# Reading an Antibody Interface, One Mutation at a Time

Target, a SpoIIAA-like protein from Flavobacteriaceae: MNIIDSPVNSKIIATYTISIGKIYIFDCYVVAEYNEGLHLSFDDYEDVINIIDMHFANRKFGYIANRVNSYSFLLTDAHKYHKALPNLHVYAVVYYSTLARQNVDLENRFFQFNRESFSELSSAIEWVKMAMSKIKETQC

Starting design, an antibody Fv (heavy chain HC, light chain LC, each numbered sequentially): VH: QVQLVESGGNVVQPGRSLRLSCTASGFTLSNHVMHWVRQAPDKGLEWVAIIFKSEGVKFYADSVKGRFTISRDNSKDTLYLQMNSLRAEDTAVYYCAKKNKAILLFQVMAVWGQGTTVTVSS VL: DIQMTQSPSTLSASVGDRVTITCRASQSIGMNLAWYQQKPGKAPKLLIYKASTLASGVPSRFSGSGSGTEFTLTISGLQPDDFATYYCQQRGGPGTFGQGTKVEIK

This is the structural model for those sequences.
């Protein structure tokens, strides 16, 4: 399910169309929906990182990769994401096939974030909001 | 040999408009996040505007929001700042600056132009 | 908005001195702080990013430290070329600058 078709569509604070897809800003988390067939490297995320910085600055936030489209990214870049996003508190991945789930399991070997995978967008949103609500000074 | 050269600074009356230009050489302007930063006489640095690689993604300081517009012409490798409804407090040296990709993890301005002076006075 | 406050506003020093400039953020910014040097009539030059990492071509007599809300720029063995104004900048959002610290010859 795309985020714009979800019950939380009315809670979107801002939407950005960038070269690799769309970014949706919420009060304490971000949803990313990237384009079909991409092979992404860290440099392709520059606008994503900068948009997050403009909205959250030094505040903790949650990140949801809503993988309604199939794409890949360079897993050896994982350490660059850790350095670029020190305030990423929880990382949710929403998958829509058994193959996609297996790819997420492989990805988890490269990341040190608190990262979970979900078969439904609503479950990912609920998990992110719950995890963020436990932080003092959160907006959730 | 990365260079940024600002132009278009002038002396204008309050309420008038002015367009600043920043010409890039040694790199492709559309591949970089670009900034405008200003410095009033005997004052510190003040961020003014930012344009991302995605041209529709732009941000402004509250002091200029609604009056200034950042844009670029990729065919000319030129960044613009359209300044409308100018006020005395907009008097400053205006710099364009390029974010260094090698330090992508942090929004810092690694390359600066020499500046162009805008004076708003009666 | 995060406010950045530098101290001192002006500092008098001699060649060879150790100089320390302080920058305070109004709320925690982690290590997301940069330092710039500006000489009269010139554009700013990046010295340090991520609180302590020297930019390319910056002499090793410059060092940065700190995290959270308190940051320092240290110049060990001040040189004639180092008399300038120094600005800190926090990364978050559009990036807010401190008001500057002028280092003058004593």
């Amino acid at each position: 399910m795309n985020i714009i078709d979800s019950p939380v569509n009315s809670k979107i604070i801002a939407t950005y169309t960038i070269s690799i897809g769309k970014i949706y800003i919420f009060d304490c988390y971000v949803v990313a929906e990237y384009n079909e067939g991409l092979h992404l490297s860290f440099d392709d995320y520059e606008d994503v990182i900068n948009i997050i910085d403009m909205h959250f600055a030094n505040r903790k936030f949650g990140y949801i990769a809503n993988r309604v489209n199939s794409y890949s990214f360079l897993l050896t870049d994982a350490h660059k994401y850790h350095k670029a996003l020190p305030n990423l508190h929880v990382y949710a991945v929403v998958y829509y096939s058994t193959l996609a789930r297996q790819n997420v399991d492989l990805e988890n070997r490269f990341f040190q974030f608190n990262r979970e995978s979900f078969s439904e967008l609503s479950s990912a949103i609920e998990w992110v909001k719950m995890a963020m609500s436990k932080i003092k000074e959160t907006q959730c | 040999q990365v260079q940024l050269v600002e132009s278009g600074g002038n002396v204008v009356q309050p309420g008038r408009s002015l367009r600043l230009s920043c010409t890039a050489s040694g790199f492709t302007l559309s591949n970089h996040v670009m900034h405008w930063v200003r410095q009033a006489p005997d004052k510190g640095l003040e961020w003014v505007a930012i344009i991302f690689k995605s041209e529709g993604v732009k941000f402004y300081a509250d002091s200029v929001k609604g009056r200034f517009t950042i844009s670029r012409d990729n065919s000319k490798d030129t960044l613009y700042l359209q300044m409308n409804s100018l006020r005395a407090e907009d008097t400053a040296v205006y710099y364009c600056a390029k974010k260094n990709k090698a330090i992508l993890l942090f929004q810092v301005m690694a390359v600066w132009g020499q500046g162009t002076t805008v004076t708003v006075s009666s | 908005d995060i406010q950045m406050t530098q101290s001192p506003s002006t500092l008098s020093a001699s060649v060879g001195d150790r100089v320390t400039i302080t920058c305070r953020a109004s709320q925690s910014i982690g290590m997301n702080l940069a330092w710039y040097q500006q000489k009269p009539g010139k554009a700013p030059k990046l010295l340090i990013y991520k609180a302590s990492t020297l930019a390319s071509g910056v002499p090793s007599r410059f060092s940065g430290s700190g995290s959270g809300t308190e940051f320092t720029l240290t110049i060990s063995g001040l040189q004639p070329d180092d008399f300038a104004t120094y600005y800190c900048q926090q990364r978050g959002g559009p990036g807010t600058f401190g008001q500057g610290t002028k280092v003058e010859i004593k």

Every structure and every outcome below is computed, not measured, so real binding may differ from what the models predict.

## 1. HC V57F + LC I29T

Problem: The starting design is the first working design. V57F enlarges a CDR-H2 side chain on HC, while I29T makes a CDR-L1 residue on LC more polar. What does the pair do?

Solution: It is strongly disfavored by the calculation, so the working design stays. V57 packs on target Y16 and I51; F57 keeps both and adds T17 and I18. Meanwhile HC F52 loses D47 and I51, and the HC K53 backbone loses its H-bond to D47. Perhaps the larger ring displaces its neighbors. LC residue 29 only grazes target N58 either way.

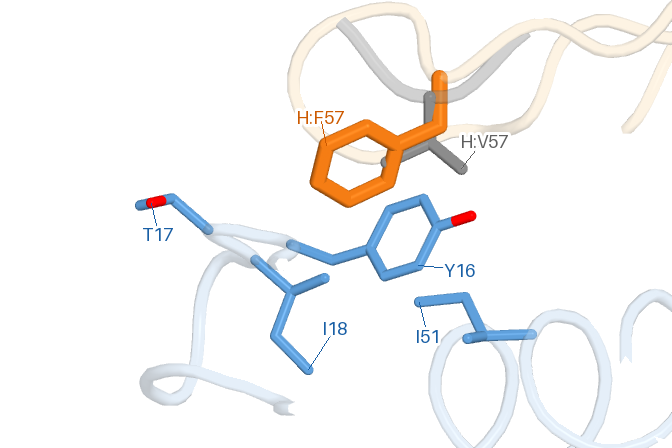
HC V57F near target Y16, T17, I18 and I51, with the old side chain in gray, the new one in orange and the target in blue. Only one of the repeated predictions is pictured each time, with dashes for its possible hydrogen bonds; the text counts only contacts that most of the models share.

## 2. HC F59M + LC G93L

Problem: F59M swaps an aromatic CDR-H2 side chain for a flexible one, and G93L gives a CDR-L3 glycine a bulky side chain. Is the exchange worthwhile?

Solution: The calculation disfavors this design, and neither mutation is kept. F59 packs on target Y16 and M54, but M59 reaches only M54. On LC, the backbone H-bond between G93 and D53 gives way to L93 packing on M54. Losing the aromatic contact with Y16 may contribute, though the mutations cannot be separated.

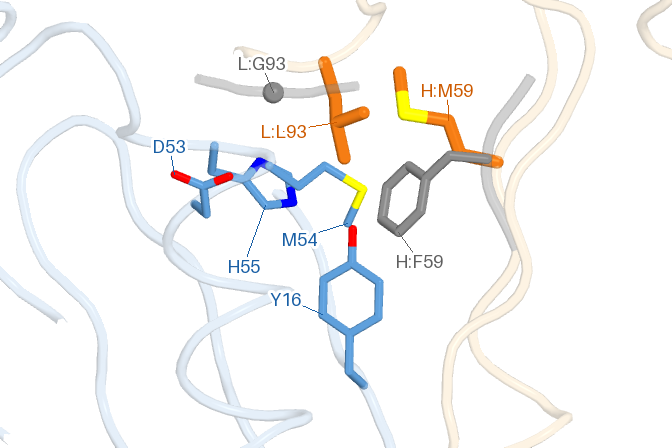
HC F59M and LC G93L, with target Y16, D53, M54 and H55.

## 3. HC F59I + HC L104K

Problem: Position 59 now receives a smaller, branched aliphatic residue, and L104K puts a positive charge on CDR-H3. How does the design respond?

Solution: Strongly disfavored, says the calculation, and the working design is unchanged. I59 still packs on target Y16 and M54. L104, however, gives up its packing on F42 and E46, and K104 forms a salt bridge with D43 instead. One reading is that the new charge does not repay the lost greasy contact, but I59 may share the cost.

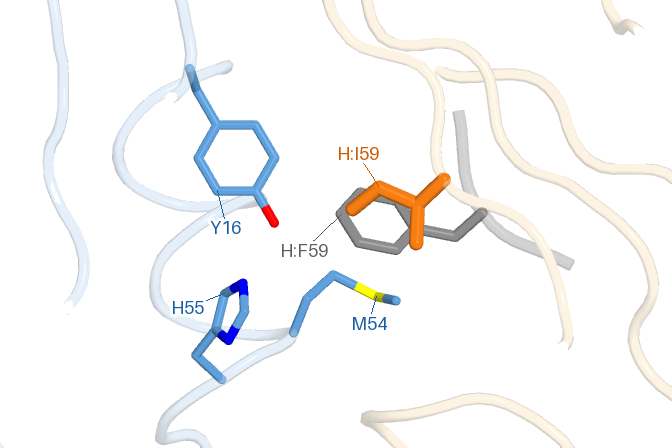
HC F59I beside target Y16, M54 and H55.

## 4. LC S28D + LC I29V

Problem: Both mutations lie in CDR-L1: S28D adds a negative charge, and I29V trims a side chain slightly. Does the calculation notice?

Solution: Hardly. The design is neither favored nor disfavored, and the mutations are not carried forward. Before and after, both residues make only marginal contact with target N58, so there is probably little interaction here to improve or spoil.

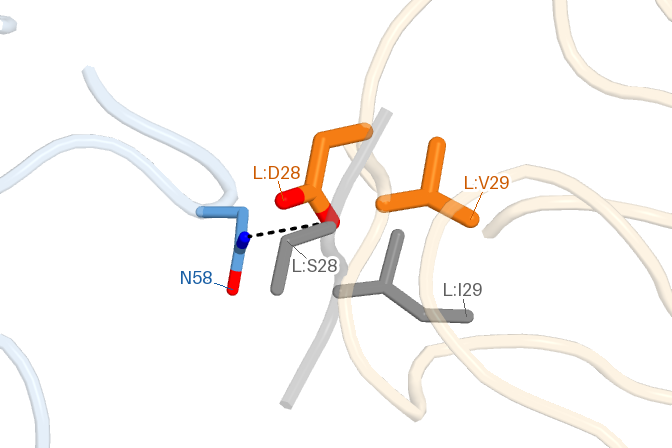
LC I29V and S28D near target N58.

## 5. HC V33D

Problem: V33D replaces a small hydrophobic CDR-H1 residue with an acidic one. What follows from burying or exposing a charge here?

Solution: The calculation calls it even, and V33 stays. D33 sits close to target E46 and D47, which carry the same charge. K53 loses its packing on E46, and the K53 and S54 backbones lose their H-bonds to D47. In return, K99 gains a salt bridge with E46, F52 packs on M54 and F59 on H55. These gains may offset the losses.

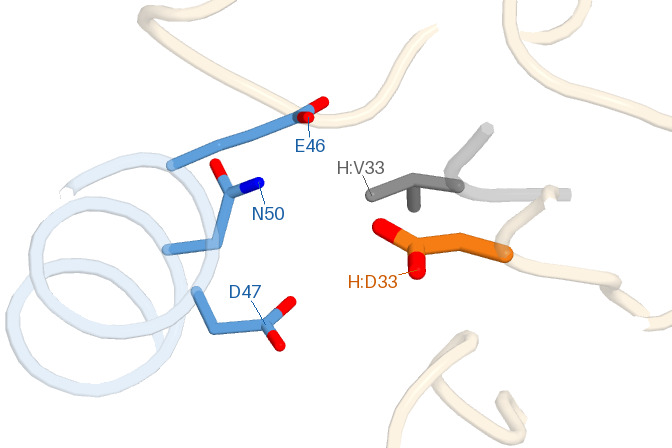
HC V33D facing target E46, D47 and N50.

## 6. HC F52H + LC S28Y

Problem: F52H makes a CDR-H2 aromatic smaller and more polar; S28Y makes a CDR-L1 residue large and aromatic. Which way does the pair tip the design?

Solution: Strongly disfavored by the calculation, it is set aside. F52 packs on target D47, N50 and I51, whereas H52 keeps only N50. Y28 gains nothing beyond a light touch on N58. New packing by HC W47 on M54 and F59 on H55 does not rescue the design, and the lost F52 packing is a plausible reason.

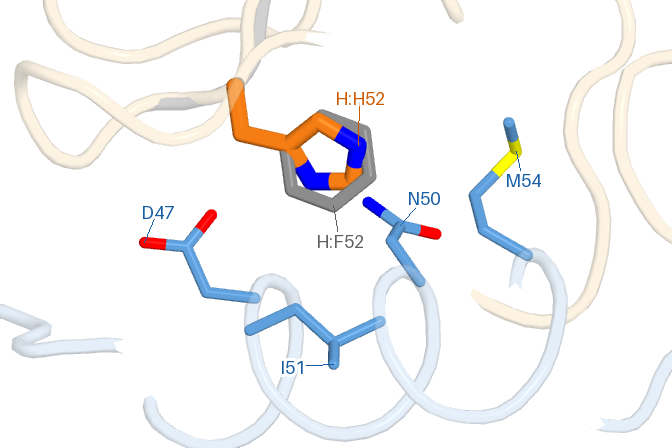
HC F52H with target D47, N50, I51 and M54.

## 7. LC R91H

Problem: R91H replaces a long, positively charged CDR-L3 side chain with a shorter one. Is the original arginine worth keeping?

Solution: Apparently not: the mutation is favored by the calculation, and H91 joins the working design. R91 makes a salt bridge with target D53, while H91 makes no steady contact. The G93 backbone H-bond with D53 and the L104 packing on E46 also disappear. On HC, W47 and F52 now pack on M54, and F59 on H55. The contacts do not settle why this trade comes out ahead.

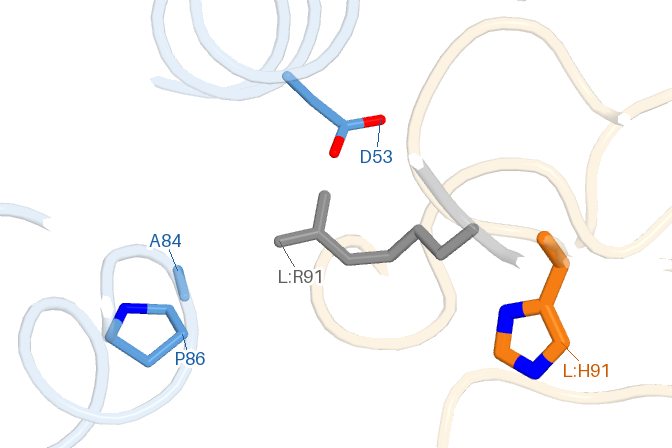
LC R91H with target D53, A84 and P86.

## 8. HC F59N + HC I103N

Problem: With H91 in place, two hydrophobic HC residues, one in CDR-H2 and one in CDR-H3, both become asparagine. Can polar side chains stand in for them?

Solution: The calculation strongly disfavors the swap, and the working design holds. F59 packs on target Y16, M54 and H55; N59 keeps only M54. I103 packs on F42, D43, E46 and I49; N103 has no steady contact. Lost hydrophobic packing fits the result, but the two shares remain unknown.

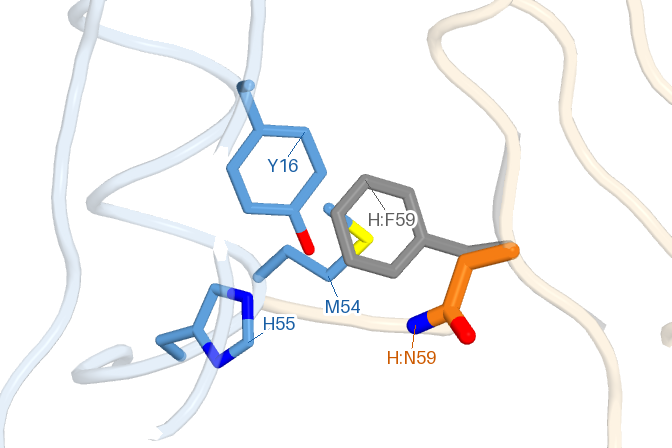
HC F59N with target Y16, M54 and H55.

## 9. HC S54E + HC F59Y

Problem: In CDR-H2, S54E introduces a longer, negative side chain, and F59Y adds a hydroxyl to an aromatic ring. Do the extra polar groups help?

Solution: No, this design is disfavored, and S54 and F59 remain. S54 packs on target I18, and its side chain H-bonds to D47 and to the S19 backbone. E54 keeps I18 and S19, but its charge now sits near like-charged D47. Y59 gains an H-bond to Y16 and loses H55. Repulsion at D47 is a likely factor, not a proven one.

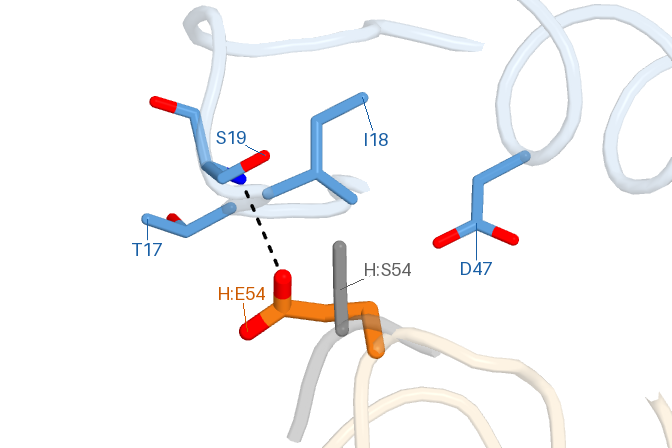
HC S54E with target T17, I18, S19 and D47.

## 10. HC S54W + LC G92F

Problem: Here two small residues, in CDR-H2 and CDR-L3, become large aromatics. Does more surface mean a better design?

Solution: Not by this calculation, which disfavors it; both small residues stay. W54 adds packing on target T17 and S19 and F92 packs on A57 and N58, yet the S54 side-chain H-bond to D47 is gone and HC F106 no longer packs on I49. Bulk may strain a close fit, but the contacts cannot say which mutation costs more.

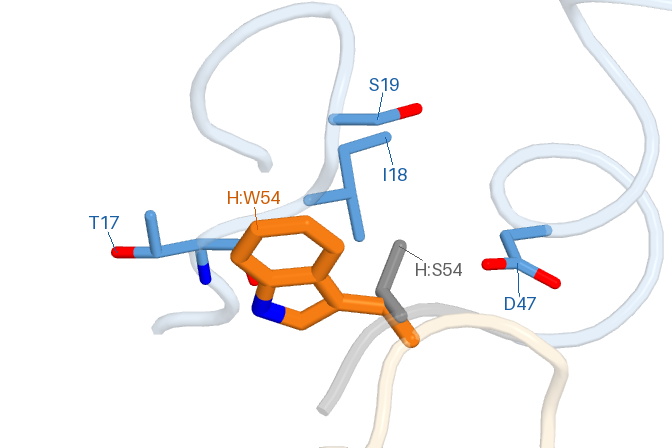
HC S54W with target T17, I18, S19 and D47.

## 11. HC K53R + HC F106K

Problem: K53R exchanges one positive CDR-H2 side chain for another, and F106K turns a CDR-H3 aromatic into a positive one. What does the calculation make of them?

Solution: The pair is favored, and both mutations enter the working design. K53 has a salt bridge with target E46; R53 bridges both D43 and E46 and H-bonds to the D43 backbone. F106 packs on I49, D53 and A84, while K106 makes a salt bridge with D53 and an H-bond to the A84 backbone. Added charge pairing with acidic residues fits the gain, though its split between the two is open.

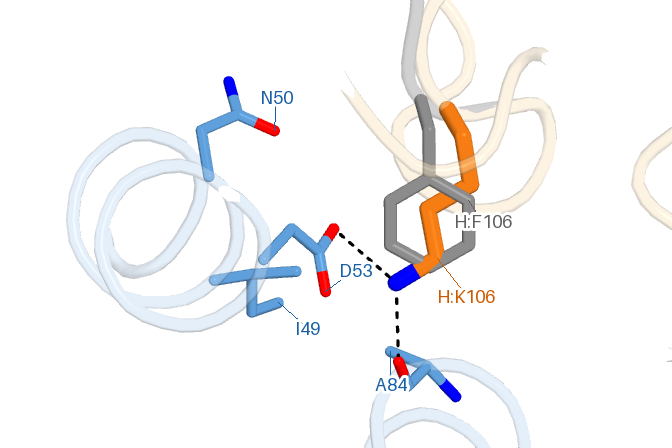
HC F106K with target I49, N50, D53 and A84.

## 12. LC G92S

Problem: G92S adds a small polar side chain to CDR-L3. Is there anything for it to do?

Solution: Little, it seems. The calculation finds no real difference, and G92 is retained. Glycine and serine alike only skim target D53, which is consistent with the flat result.

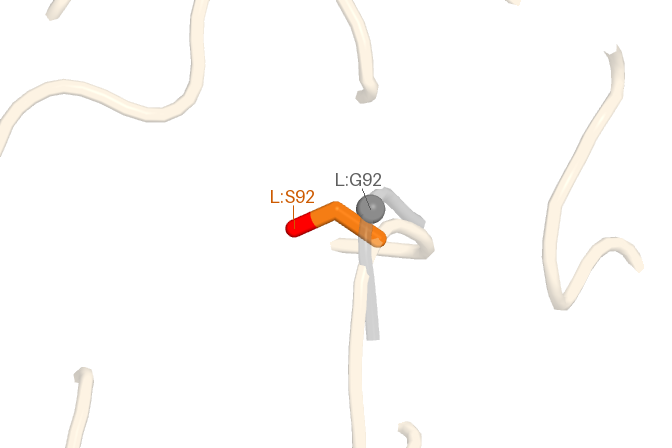
LC G92S, with no target residue close enough to be drawn.

## 13. HC L105G

Problem: L105G strips the side chain from a CDR-H3 residue. How much does the design depend on it?

Solution: Enough for the mutation to be disfavored, so L105 stays. Yet L105 itself has no steady target contact in the working design, and G105 only brushes I49, N50 and D53. The changes are elsewhere: K99 loses its salt bridge with E46 and I103 its packing on F42 and D43, while K101 gains a salt bridge with D43. L105 may matter by supporting its loop.

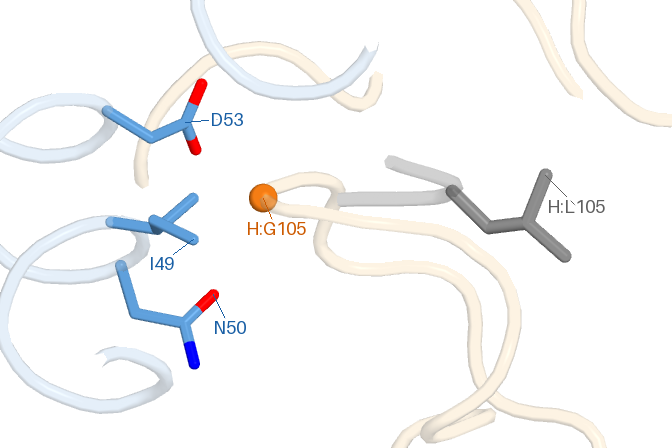
HC L105G, the old binder laid onto the new pose, with target I49, N50 and D53.

## 14. LC P94Y

Problem: P94Y puts a large aromatic in place of a compact CDR-L3 residue. Does the added ring count?

Solution: The outcome is level, neither favored nor disfavored, and P94 is kept. Both residues pack on target M54 and on nothing else, so the larger ring brings no new partner.

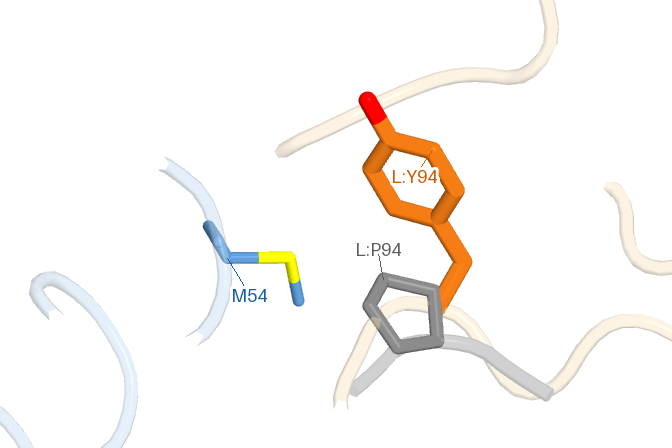
LC P94Y against target M54.

## 15. HC S54E + HC L104P

Problem: S54E returns, now beside R53, together with L104P in CDR-H3. Does the new setting change the verdict?

Solution: The calculation disfavors this pair too, leaving the working design as it was. P104 keeps the L104 packing on target F42, K83 and A84. E54 gains contacts with S19 but loses the side-chain H-bond to D47 and again lies near that like charge. Repulsion is a reasonable suspect, although P104 could also affect the loop.

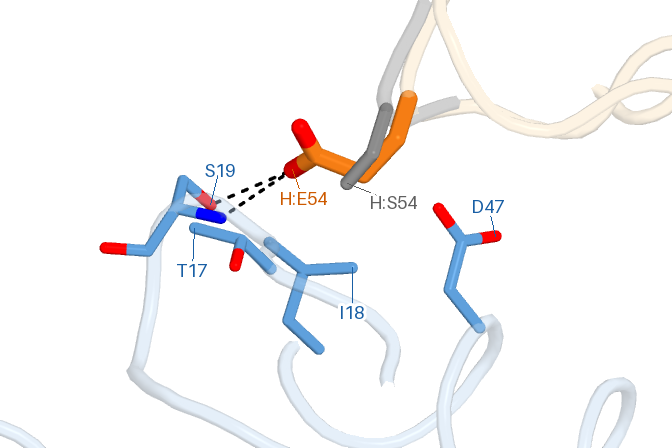
HC S54E with target T17, I18, S19 and D47.

## 16. HC K106S

Problem: K106S shortens the CDR-H3 lysine to a small, neutral side chain. Is the lysine doing useful work?

Solution: It appears so: the mutation is disfavored, and K106 stays. S106 barely meets target N50 and D53, giving up the salt bridge with D53 and the H-bond to the A84 backbone. K99 also loses its salt bridge with E46, and I103 its packing on F42 and D43. The lost charge pairing is a natural explanation.

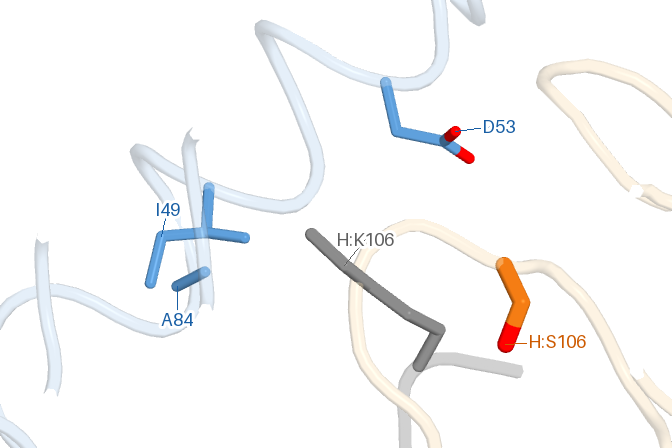
HC K106S with target I49, D53 and A84.

## The final design

The best design overall is the start plus LC R91H, HC K53R and HC F106K. The calculation strongly favors it over the starting design.

Final design: VH: QVQLVESGGNVVQPGRSLRLSCTASGFTLSNHVMHWVRQAPDKGLEWVAIIFRSEGVKFYADSVKGRFTISRDNSKDTLYLQMNSLRAEDTAVYYCAKKNKAILLKQVMAVWGQGTTVTVSS VL: DIQMTQSPSTLSASVGDRVTITCRASQSIGMNLAWYQQKPGKAPKLLIYKASTLASGVPSRFSGSGSGTEFTLTISGLQPDDFATYYCQQHGGPGTFGQGTKVEIK

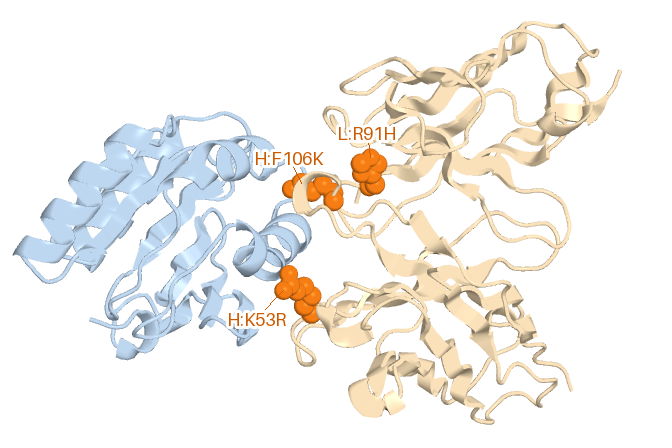
The whole final complex, with the target pale blue, the binder pale orange and the side chains changed from the start as orange spheres.

## What this target wants from a binder

The predictions favor a binder that combines hydrophobic packing with well-placed positive charge. In CDR-H2, keep F52 and F59 aromatic and V57 compact: every replacement tried there lost, though always alongside another mutation. S54 is best left small and polar, since glutamate lost in two pairings and tryptophan in one.

Positive charge suits HC positions 53 and 106, facing target D43, E46 and D53. K106 clearly outscores serine on its own; the gain from R53 is not isolated. Charge is not enough by itself, because LC R91 also paired with D53 and the design improved without it.

In CDR-H3, keep I103 and L104 hydrophobic, with the caution that their replacements were tested only in pairs, and keep L105, whose loss alone is disfavored. LC positions 28, 29, 92 and 94 tolerate modest changes, but offer no predicted gain. Avoid trading hydrophobic contacts for polar ones, and be wary of negative charge near D47, remembering that V33D came out even.